The site on this aldehyde-activating protein from Pseudomonadota posed a mixed chemical problem. A binder had to cover small nonpolar patches formed by residues such as Leu6, Leu93, Ala98 and Val142, while also satisfying polar and charged groups, among them Glu5, Glu55, Gln57 and Arg96. Several of the loops were rich in glycine and proline, so they offered little side chain to grip but left backbone groups open to hydrogen bonding. The surface was assembled from separate stretches of the chain: the N-terminal loop around Val3 to Leu6, the segment from Pro52 to Gln57, the stretch from Leu93 to Ala98, and the C-terminal loop from Pro140 to Val145.

Target sequence: MPVGELRSFDGGCHCGAIAYTYTTTLPPARWPVRLCQCSFCRGHGMRATSDPSGELQFRFERSEFLRRYRFALRTADFLVCKECGIYVGAVLLSGRGAQATINLNTLRNPPKGLRPGKAVSHDDESGEMRRGRRAQTWTPVVGPV

The starting binder was a 69-residue miniprotein with an N-terminal loop followed by helices, two of which faced the target.

Starting binder sequence: QFRPENAPMNPAQRAFLERQLRRLEARGSGMSRRSRRRLRAFVRRQARYGGNTPEDRRLFARLLEALAS

No laboratory test stands behind this account: the structures, and every effect on binding, were computed by models. Each candidate was compared with the working design, meaning the best design up to that point.

The first candidate combined two mutations, Pro8Val in the N-terminal loop and Phe16Leu in the first helix, and the pair gave a large predicted gain. Pro8 had made no steady contact with the target, and Val8 only grazed target Arg96. Phe16 had packed against target Gly4, Leu6 and Thr25; Leu16 kept Leu6 and Thr25 and added Ser53. Elsewhere, binder Phe2 gained packing on target Leu93, Gly97 and Ala98, while binder Asn10 lost its contact with Pro140. The new nonpolar contacts of Phe2 may have contributed to the gain, but the two mutations were not tested apart. Both were carried into the working design.

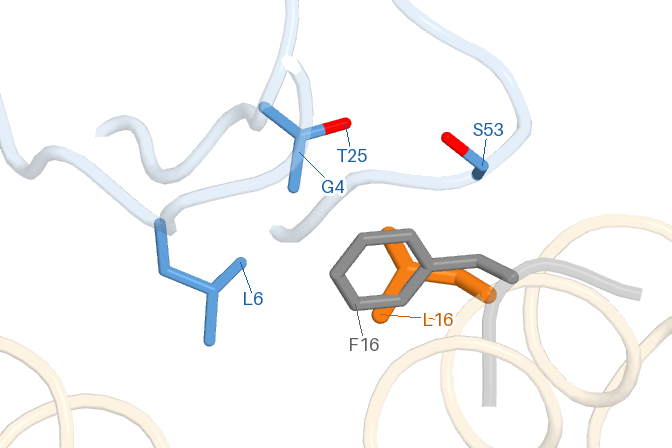
Close-up of Phe16Leu, with the old side chain in gray, the new one in orange, and target residues Gly4, Leu6, Thr25 and Ser53 in blue. Only one of the repeated predictions is pictured each time, with dashes for its possible hydrogen bonds; a bond that most other predictions lack is treated as absent in the text.

Phe42Arg and Tyr49Gln, both in the second helix, were introduced together, and this candidate was a far poorer predicted binder. Phe42 had packed on target Leu6 and Glu55, and Tyr49 on target Val142 and Gly143. The model could not place the altered binder with confidence, so no replacement contacts can be described. A plausible reason is that two aromatic side chains had been exchanged for polar ones, removing nonpolar surface at both places. The individual contributions remained unknown, and the working design was unchanged.

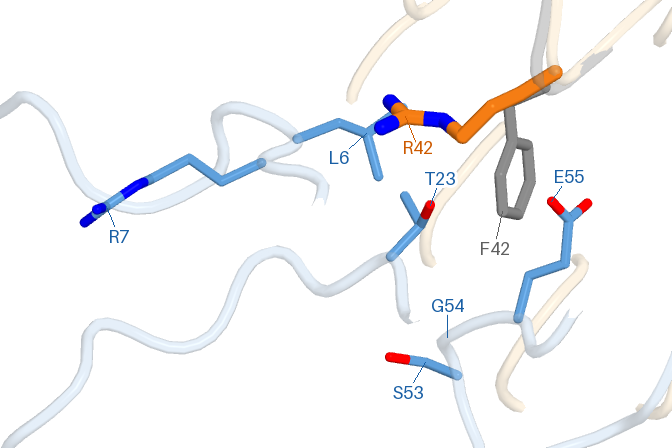
Close-up of Phe42Arg, with the variant laid onto the earlier design's pose, showing target residues Leu6, Arg7, Thr23, Ser53, Gly54 and Glu55.

Gln20Asn, in the first helix, was predicted to be harmful. The Gln20 side chain had hydrogen-bonded to the backbone of target Gly4, whereas Asn20 made no steady contact. Asparagine carries the same amide group on a shorter side chain, so insufficient reach probably explains the missing bond. Binder Tyr49 also lost its packing on target Gly143, which may have added to the loss. Gln20 was kept.

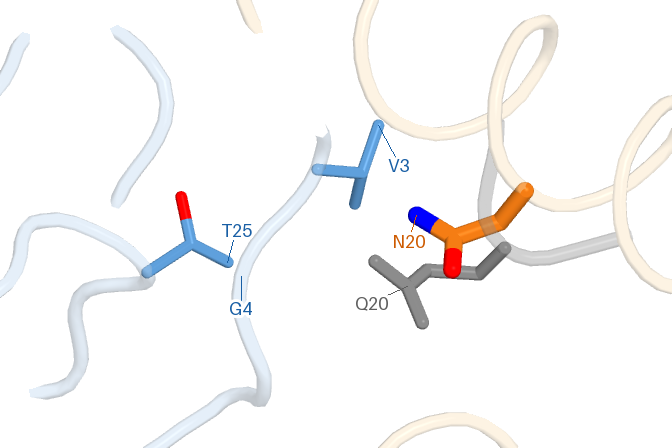
Close-up of Gln20Asn, with target residues Val3, Gly4 and Thr25.

With Phe2His, in the N-terminal loop, the candidate was strongly inferior by the score. Phe2 had packed on target Leu93, Gly97, Ala98 and Val145; His2 made only slight contact with Leu93 and Ser94. Histidine is smaller and more polar than phenylalanine, which would be expected to weaken its hold on a largely nonpolar patch. The effects also spread: binder Gln46 lost its hydrogen bond to target Glu55, and Tyr49 lost its packing on Val142 and Gly143. A new contact between binder Arg19 and target Val3 did not make up for this. The working design retained Phe2.

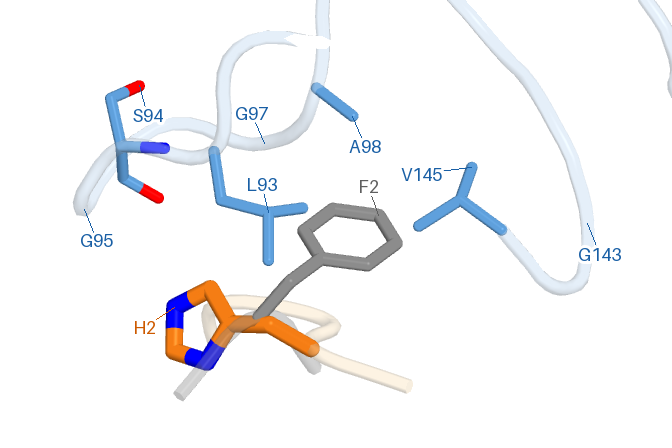
Close-up of Phe2His, with target residues Leu93, Ser94, Gly95, Gly97, Ala98, Gly143 and Val145.

Another candidate paired Asn6Thr in the N-terminal loop with Gln20Asp in the first helix, and the combination was predicted to be severely deleterious. Asn6 had made only marginal contact with target Arg96, while the Gln20 side chain had hydrogen-bonded to the backbone of Gly4. No reliable arrangement was predicted for the variant, leaving its contacts unresolved. Aspartate is shorter than glutamine and negatively charged, so it was probably a poor substitute at position 20, although Asn6Thr could also have played a part. Neither mutation was adopted.

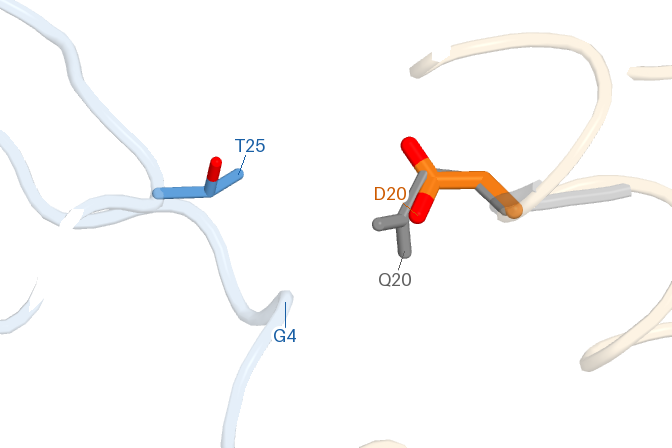
Close-up of Gln20Asp, with the variant laid onto the earlier design's pose, showing target residues Gly4 and Thr25.

Arg45His was tested alone in the second helix and brought a large predicted loss. Arg45 had formed a salt bridge with target Glu55, hydrogen-bonded to Gln57, and packed on both. The model offered no dependable placement once histidine was present. Histidine is shorter and usually carries little positive charge near neutral pH, so it would be expected to answer Glu55 less well than arginine. Arg45 stayed in the working design.

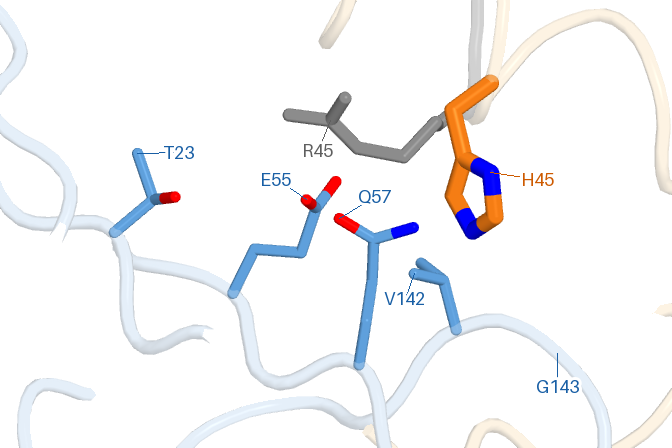
Close-up of Arg45His, with the variant laid onto the earlier design's pose, showing target residues Thr23, Glu55, Gln57, Val142 and Gly143.

Leu39Phe, also in the second helix, was predicted to be strongly harmful. Both the old and the new side chain packed on target Leu6, so the direct contact was not lost. The changes appeared nearby: binder Gln20 lost its hydrogen bond to the backbone of target Gly4, and binder Arg38 no longer packed on Leu6. The larger phenylalanine may have disturbed these neighbors. The working design kept Leu39.

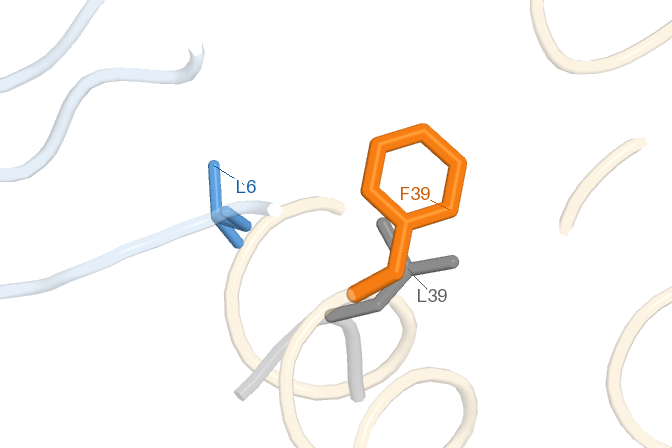
Close-up of Leu39Phe, with target residue Leu6.

Val8Asp in the N-terminal loop and Phe42Gln in the second helix were then combined, and the candidate was a much poorer predicted binder. Val8 had only grazed target Arg96, whereas Phe42 had packed on Leu6 and Glu55. The binding arrangement again came out too uncertain for the new contacts to be read. Replacing the large nonpolar ring of Phe42 with a polar amide is a likely contributor, but the part played by Val8Asp could not be separated. Val8 and Phe42 both remained.

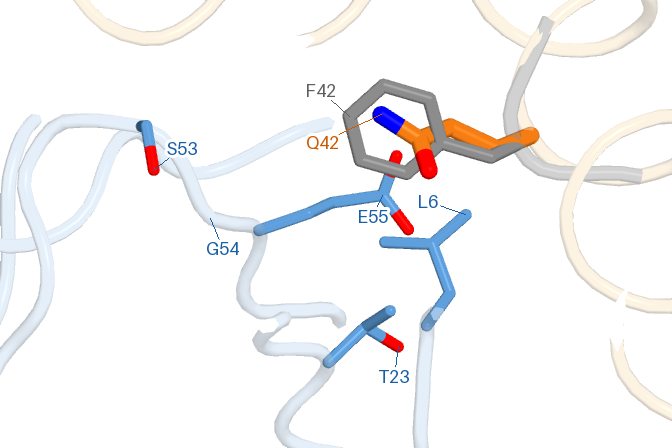
Close-up of Phe42Gln, with the variant laid onto the earlier design's pose, showing target residues Leu6, Thr23, Ser53, Gly54 and Glu55.

Leu39Val returned to the second helix and was predicted to be deleterious, though less severely than Leu39Phe. Val39 still packed on target Leu6, as Leu39 had done, and no other contact was recorded as gained or lost. The listed contacts therefore do not explain the result. Valine is smaller than leucine, so a less complete fit is possible, but that remains a guess. Leu39 was retained.

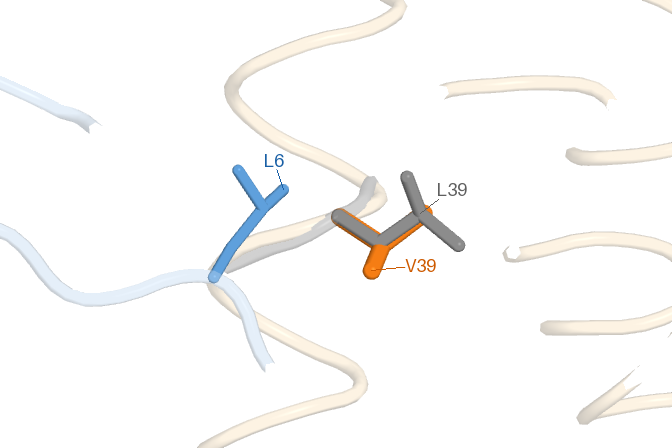
Close-up of Leu39Val, with target residue Leu6.

A further pair in the second helix, Arg38Lys and Phe42Trp, produced a large predicted loss. The Arg38 side chain had hydrogen-bonded to the backbone of target Leu6 and packed on Leu6 and Arg7, and Phe42 had packed on Leu6 and Glu55. No trustworthy position was found for the variant. Lysine preserved the positive charge and tryptophan preserved an aromatic ring, so broad chemical similarity was not enough; the greater bulk of tryptophan may have been a problem. With both positions altered, the blame could not be assigned, and neither mutation was carried forward.

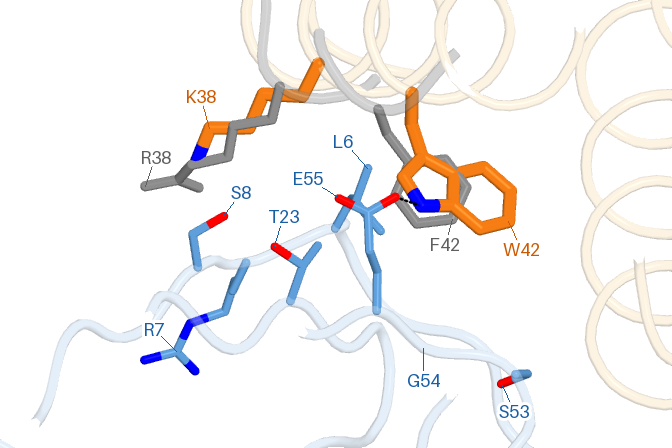
Close-up of Phe42Trp and Arg38Lys, with target residues Leu6, Arg7, Ser8, Thr23, Ser53, Gly54 and Glu55.

Phe2Tyr, in the N-terminal loop, was predicted to be beneficial, by a plain margin. Tyr2 kept the packing of Phe2 on target Leu93, Gly97, Ala98 and Val145, and its side chain added a hydrogen bond to the backbone of Gly143. Binder Pro4 also gained packing on target Pro144. The likely advantage was that tyrosine retained a large aromatic ring while its hydroxyl supplied an extra polar interaction. Tyr2 entered the working design.

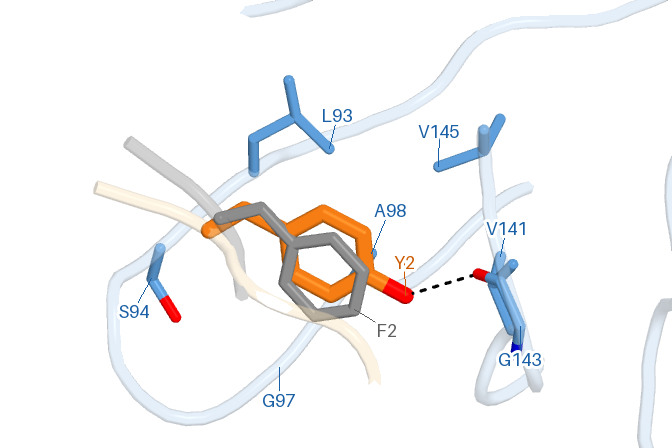
Close-up of Phe2Tyr, with target residues Leu93, Ser94, Gly97, Ala98, Val141, Gly143 and Val145.

Arg23Tyr, in the first helix, made the candidate a poorer predicted binder. The Arg23 side chain had hydrogen-bonded to the backbone of target Gly4 and formed a salt bridge with Glu5; Tyr23 packed on Met1 and Pro2 instead. Binder Arg38 picked up a salt bridge with Glu5 but lost its packing on Arg7, while contacts from binder Pro4 to Pro144 and from Ser35 to Glu5 also disappeared. Tyrosine lacks the positive charge of arginine, so it could not replace the original salt bridge, and the new packing apparently did not compensate. Arg23 was kept.

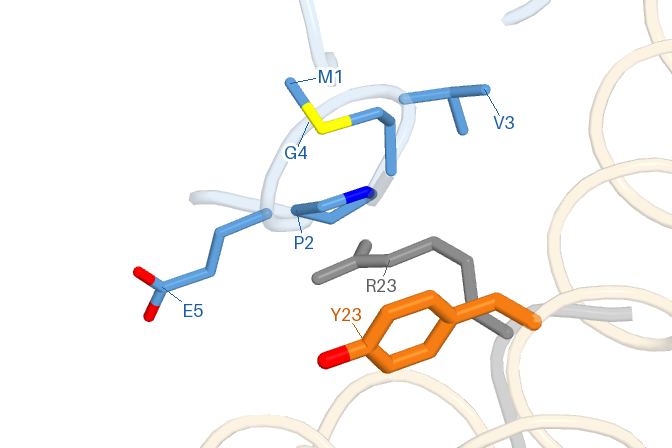
Close-up of Arg23Tyr, with target residues Met1, Pro2, Val3, Gly4 and Glu5.

Phe42His and Arg45Glu, both in the second helix, formed a candidate that was strongly inferior by the score. Phe42 had packed on target Leu6 and Glu55. Arg45 had packed on Glu55, Gln57 and Val142, with a salt bridge to Glu55 and a hydrogen bond to Gln57. The variant's placement was not predicted with confidence. Putting a negative glutamate where arginine had faced Glu55 would be expected to replace attraction with repulsion, but the change at Phe42 prevented a clean attribution. The working design stood.

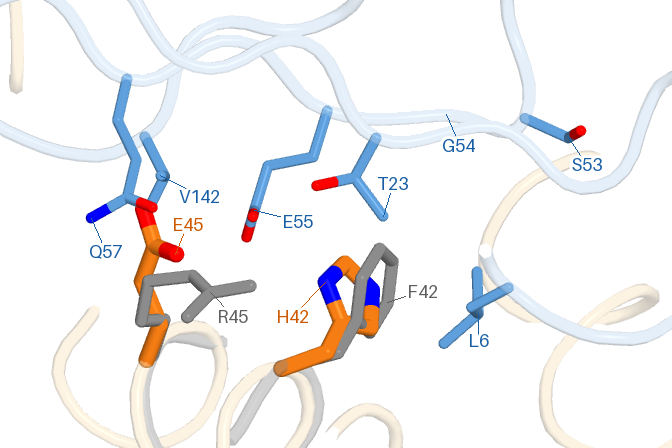
Close-up of Phe42His and Arg45Glu, with the variant laid onto the earlier design's pose, showing target residues Leu6, Thr23, Ser53, Gly54, Glu55, Gln57 and Val142.

Ala12Asn in the first helix was joined with Arg45Thr in the second, and the pair was predicted to be severely harmful. Asn12 preserved the packing of Ala12 on target Pro52 and Ser53. Thr45 still packed on Glu55 and Val142, but the salt bridge to Glu55 and both contacts with Gln57 were gone. Binder Arg38 gained a salt bridge with target Glu5. Loss of the positive charge at position 45 is a plausible cause, though Ala12Asn was not tested alone. Ala12 and Arg45 were retained.

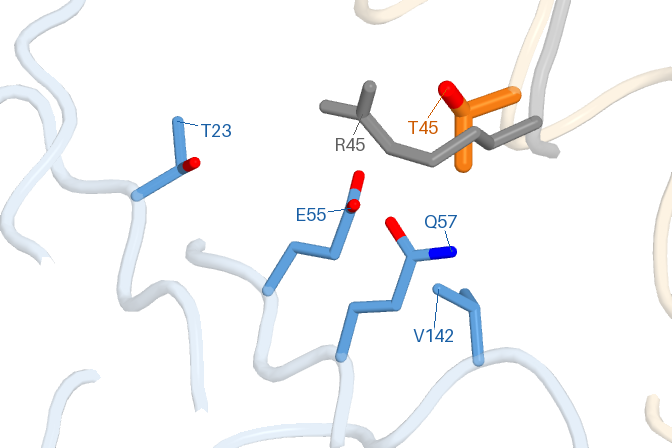
Close-up of Arg45Thr, with target residues Thr23, Glu55, Gln57 and Val142.

Arg38Met, a single mutation in the second helix, led to a large predicted loss. The Arg38 side chain had hydrogen-bonded to the backbone of target Leu6 while packing on Leu6 and Arg7. Met38 maintained that packing and added Ser8, but the hydrogen bond vanished. Methionine is uncharged and lacks arginine's hydrogen-bonding group, so the extra packing seems to have been a poor exchange. Arg38 remained.

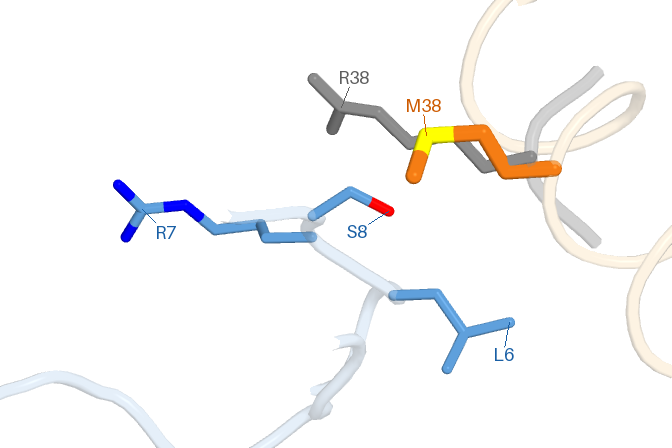
Close-up of Arg38Met, with target residues Leu6, Arg7 and Ser8.

Ala7Gly in the N-terminal loop and Arg45Phe in the second helix made up another candidate, which was predicted to be strongly deleterious. Ala7 had made only light contact with target Arg96 and Gly97, while Arg45 had held Glu55 through a salt bridge, hydrogen-bonded to Gln57, and packed on both residues and Val142. The model gave no firm binding arrangement for the variant. Phenylalanine offered nonpolar surface but no charge to pair with Glu55, a likely disadvantage; any effect of Ala7Gly stayed hidden. Both original residues were kept.

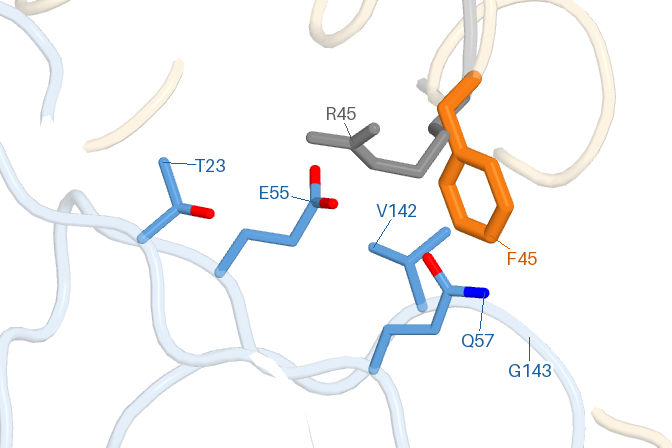
Close-up of Arg45Phe, with target residues Thr23, Glu55, Gln57, Val142 and Gly143.

Ser35Ala and Gly50Tyr, both in the second helix, were tested together and gave a plain predicted gain. Ser35 had hydrogen-bonded to target Glu5 and packed on it; Ala35 kept only the packing. Gly50 had made no steady contact, whereas the Tyr50 side chain hydrogen-bonded to the backbone of Val141 and packed on Val142. There were costs elsewhere: binder Gln13 lost its packing on Ser53 and its hydrogen bond to the backbone of Gly54, and Arg38 lost its packing on Leu6. The new contacts of Tyr50 may have outweighed these losses, but the pair was not separated. Both mutations joined the working design.

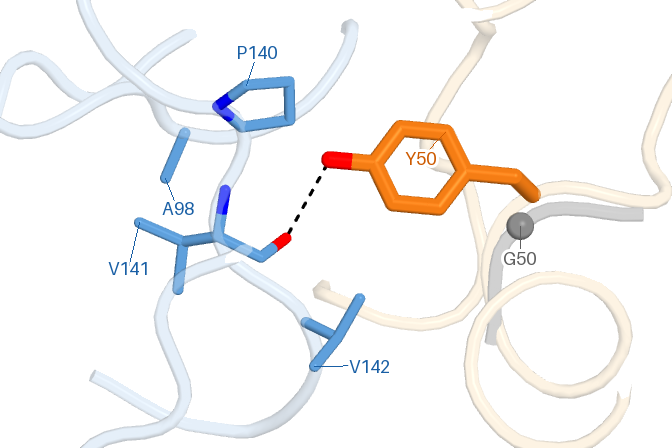
Close-up of Gly50Tyr, with target residues Ala98, Pro140, Val141 and Val142.

Gln13Gly, in the first helix, was predicted to be harmful. Gln13 had packed on target Pro140; Gly13 made only slight contact with Pro52 and Ser53. Binder Tyr2 also lost its hydrogen bond to the backbone of target Gly143. Glycine has no side chain to cover Pro140, which probably accounts for part of the loss. Gln13 was retained.

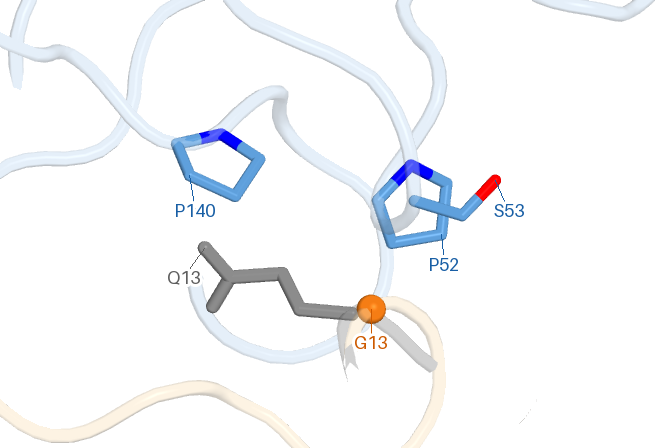
Close-up of Gln13Gly, with target residues Pro52, Ser53 and Pro140.

The best design overall was therefore the one carrying Phe2Tyr, Pro8Val, Phe16Leu, Ser35Ala and Gly50Tyr. It was a far better predicted binder than the starting design, and its modelled interface was confident.

Final binder sequence: QYRPENAVMNPAQRALLERQLRRLEARGSGMSRRARRRLRAFVRRQARYYGNTPEDRRLFARLLEALAS

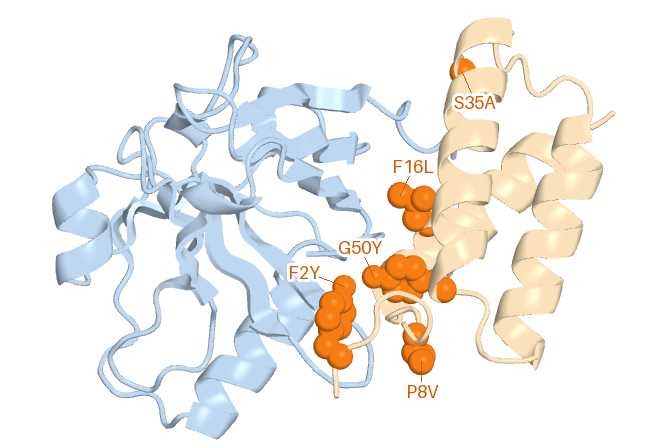
The whole final complex, with the target in pale blue, the binder in pale orange, and the side chains that differ from the start shown as orange spheres.

Taken together, the predictions favored a binder that combined aromatic packing with well-placed polar groups. At position 2, a large aromatic side chain suited the patch around target Leu93, Gly97, Ala98 and Val145; tyrosine was best because it also reached the backbone of Gly143, while histidine was a poor substitute. Tyrosine at position 50 appeared useful beside Val141 and Val142, although it was tested only with Ser35Ala.

Position 45 called for arginine opposite target Glu55. Histidine alone was strongly unfavorable, and glutamate, threonine and phenylalanine all appeared in losing pairs. At position 38, arginine was also preferred: methionine alone was much worse, and lysine failed alongside Phe42Trp. In the final model Arg38 paired with target Glu5, so its role had shifted from its earlier bond to the Leu6 backbone. Arg23 was favored over tyrosine, and Gln20 over asparagine, but neither residue was among the final model's listed contacts, so their roles there are less certain.

Leucine at position 39 suited target Leu6 better than either phenylalanine or valine. Phe42 also seemed important near Leu6 and Glu55, yet all its replacements were tested with a second mutation, so that lesson remains provisional. Gln13 was preferable to glycine beside Pro140. For this target, the predictions advise against giving up positive charge opposite Glu55, shrinking the aromatic group at position 2, or assuming that a preserved contact guarantees a preserved fit.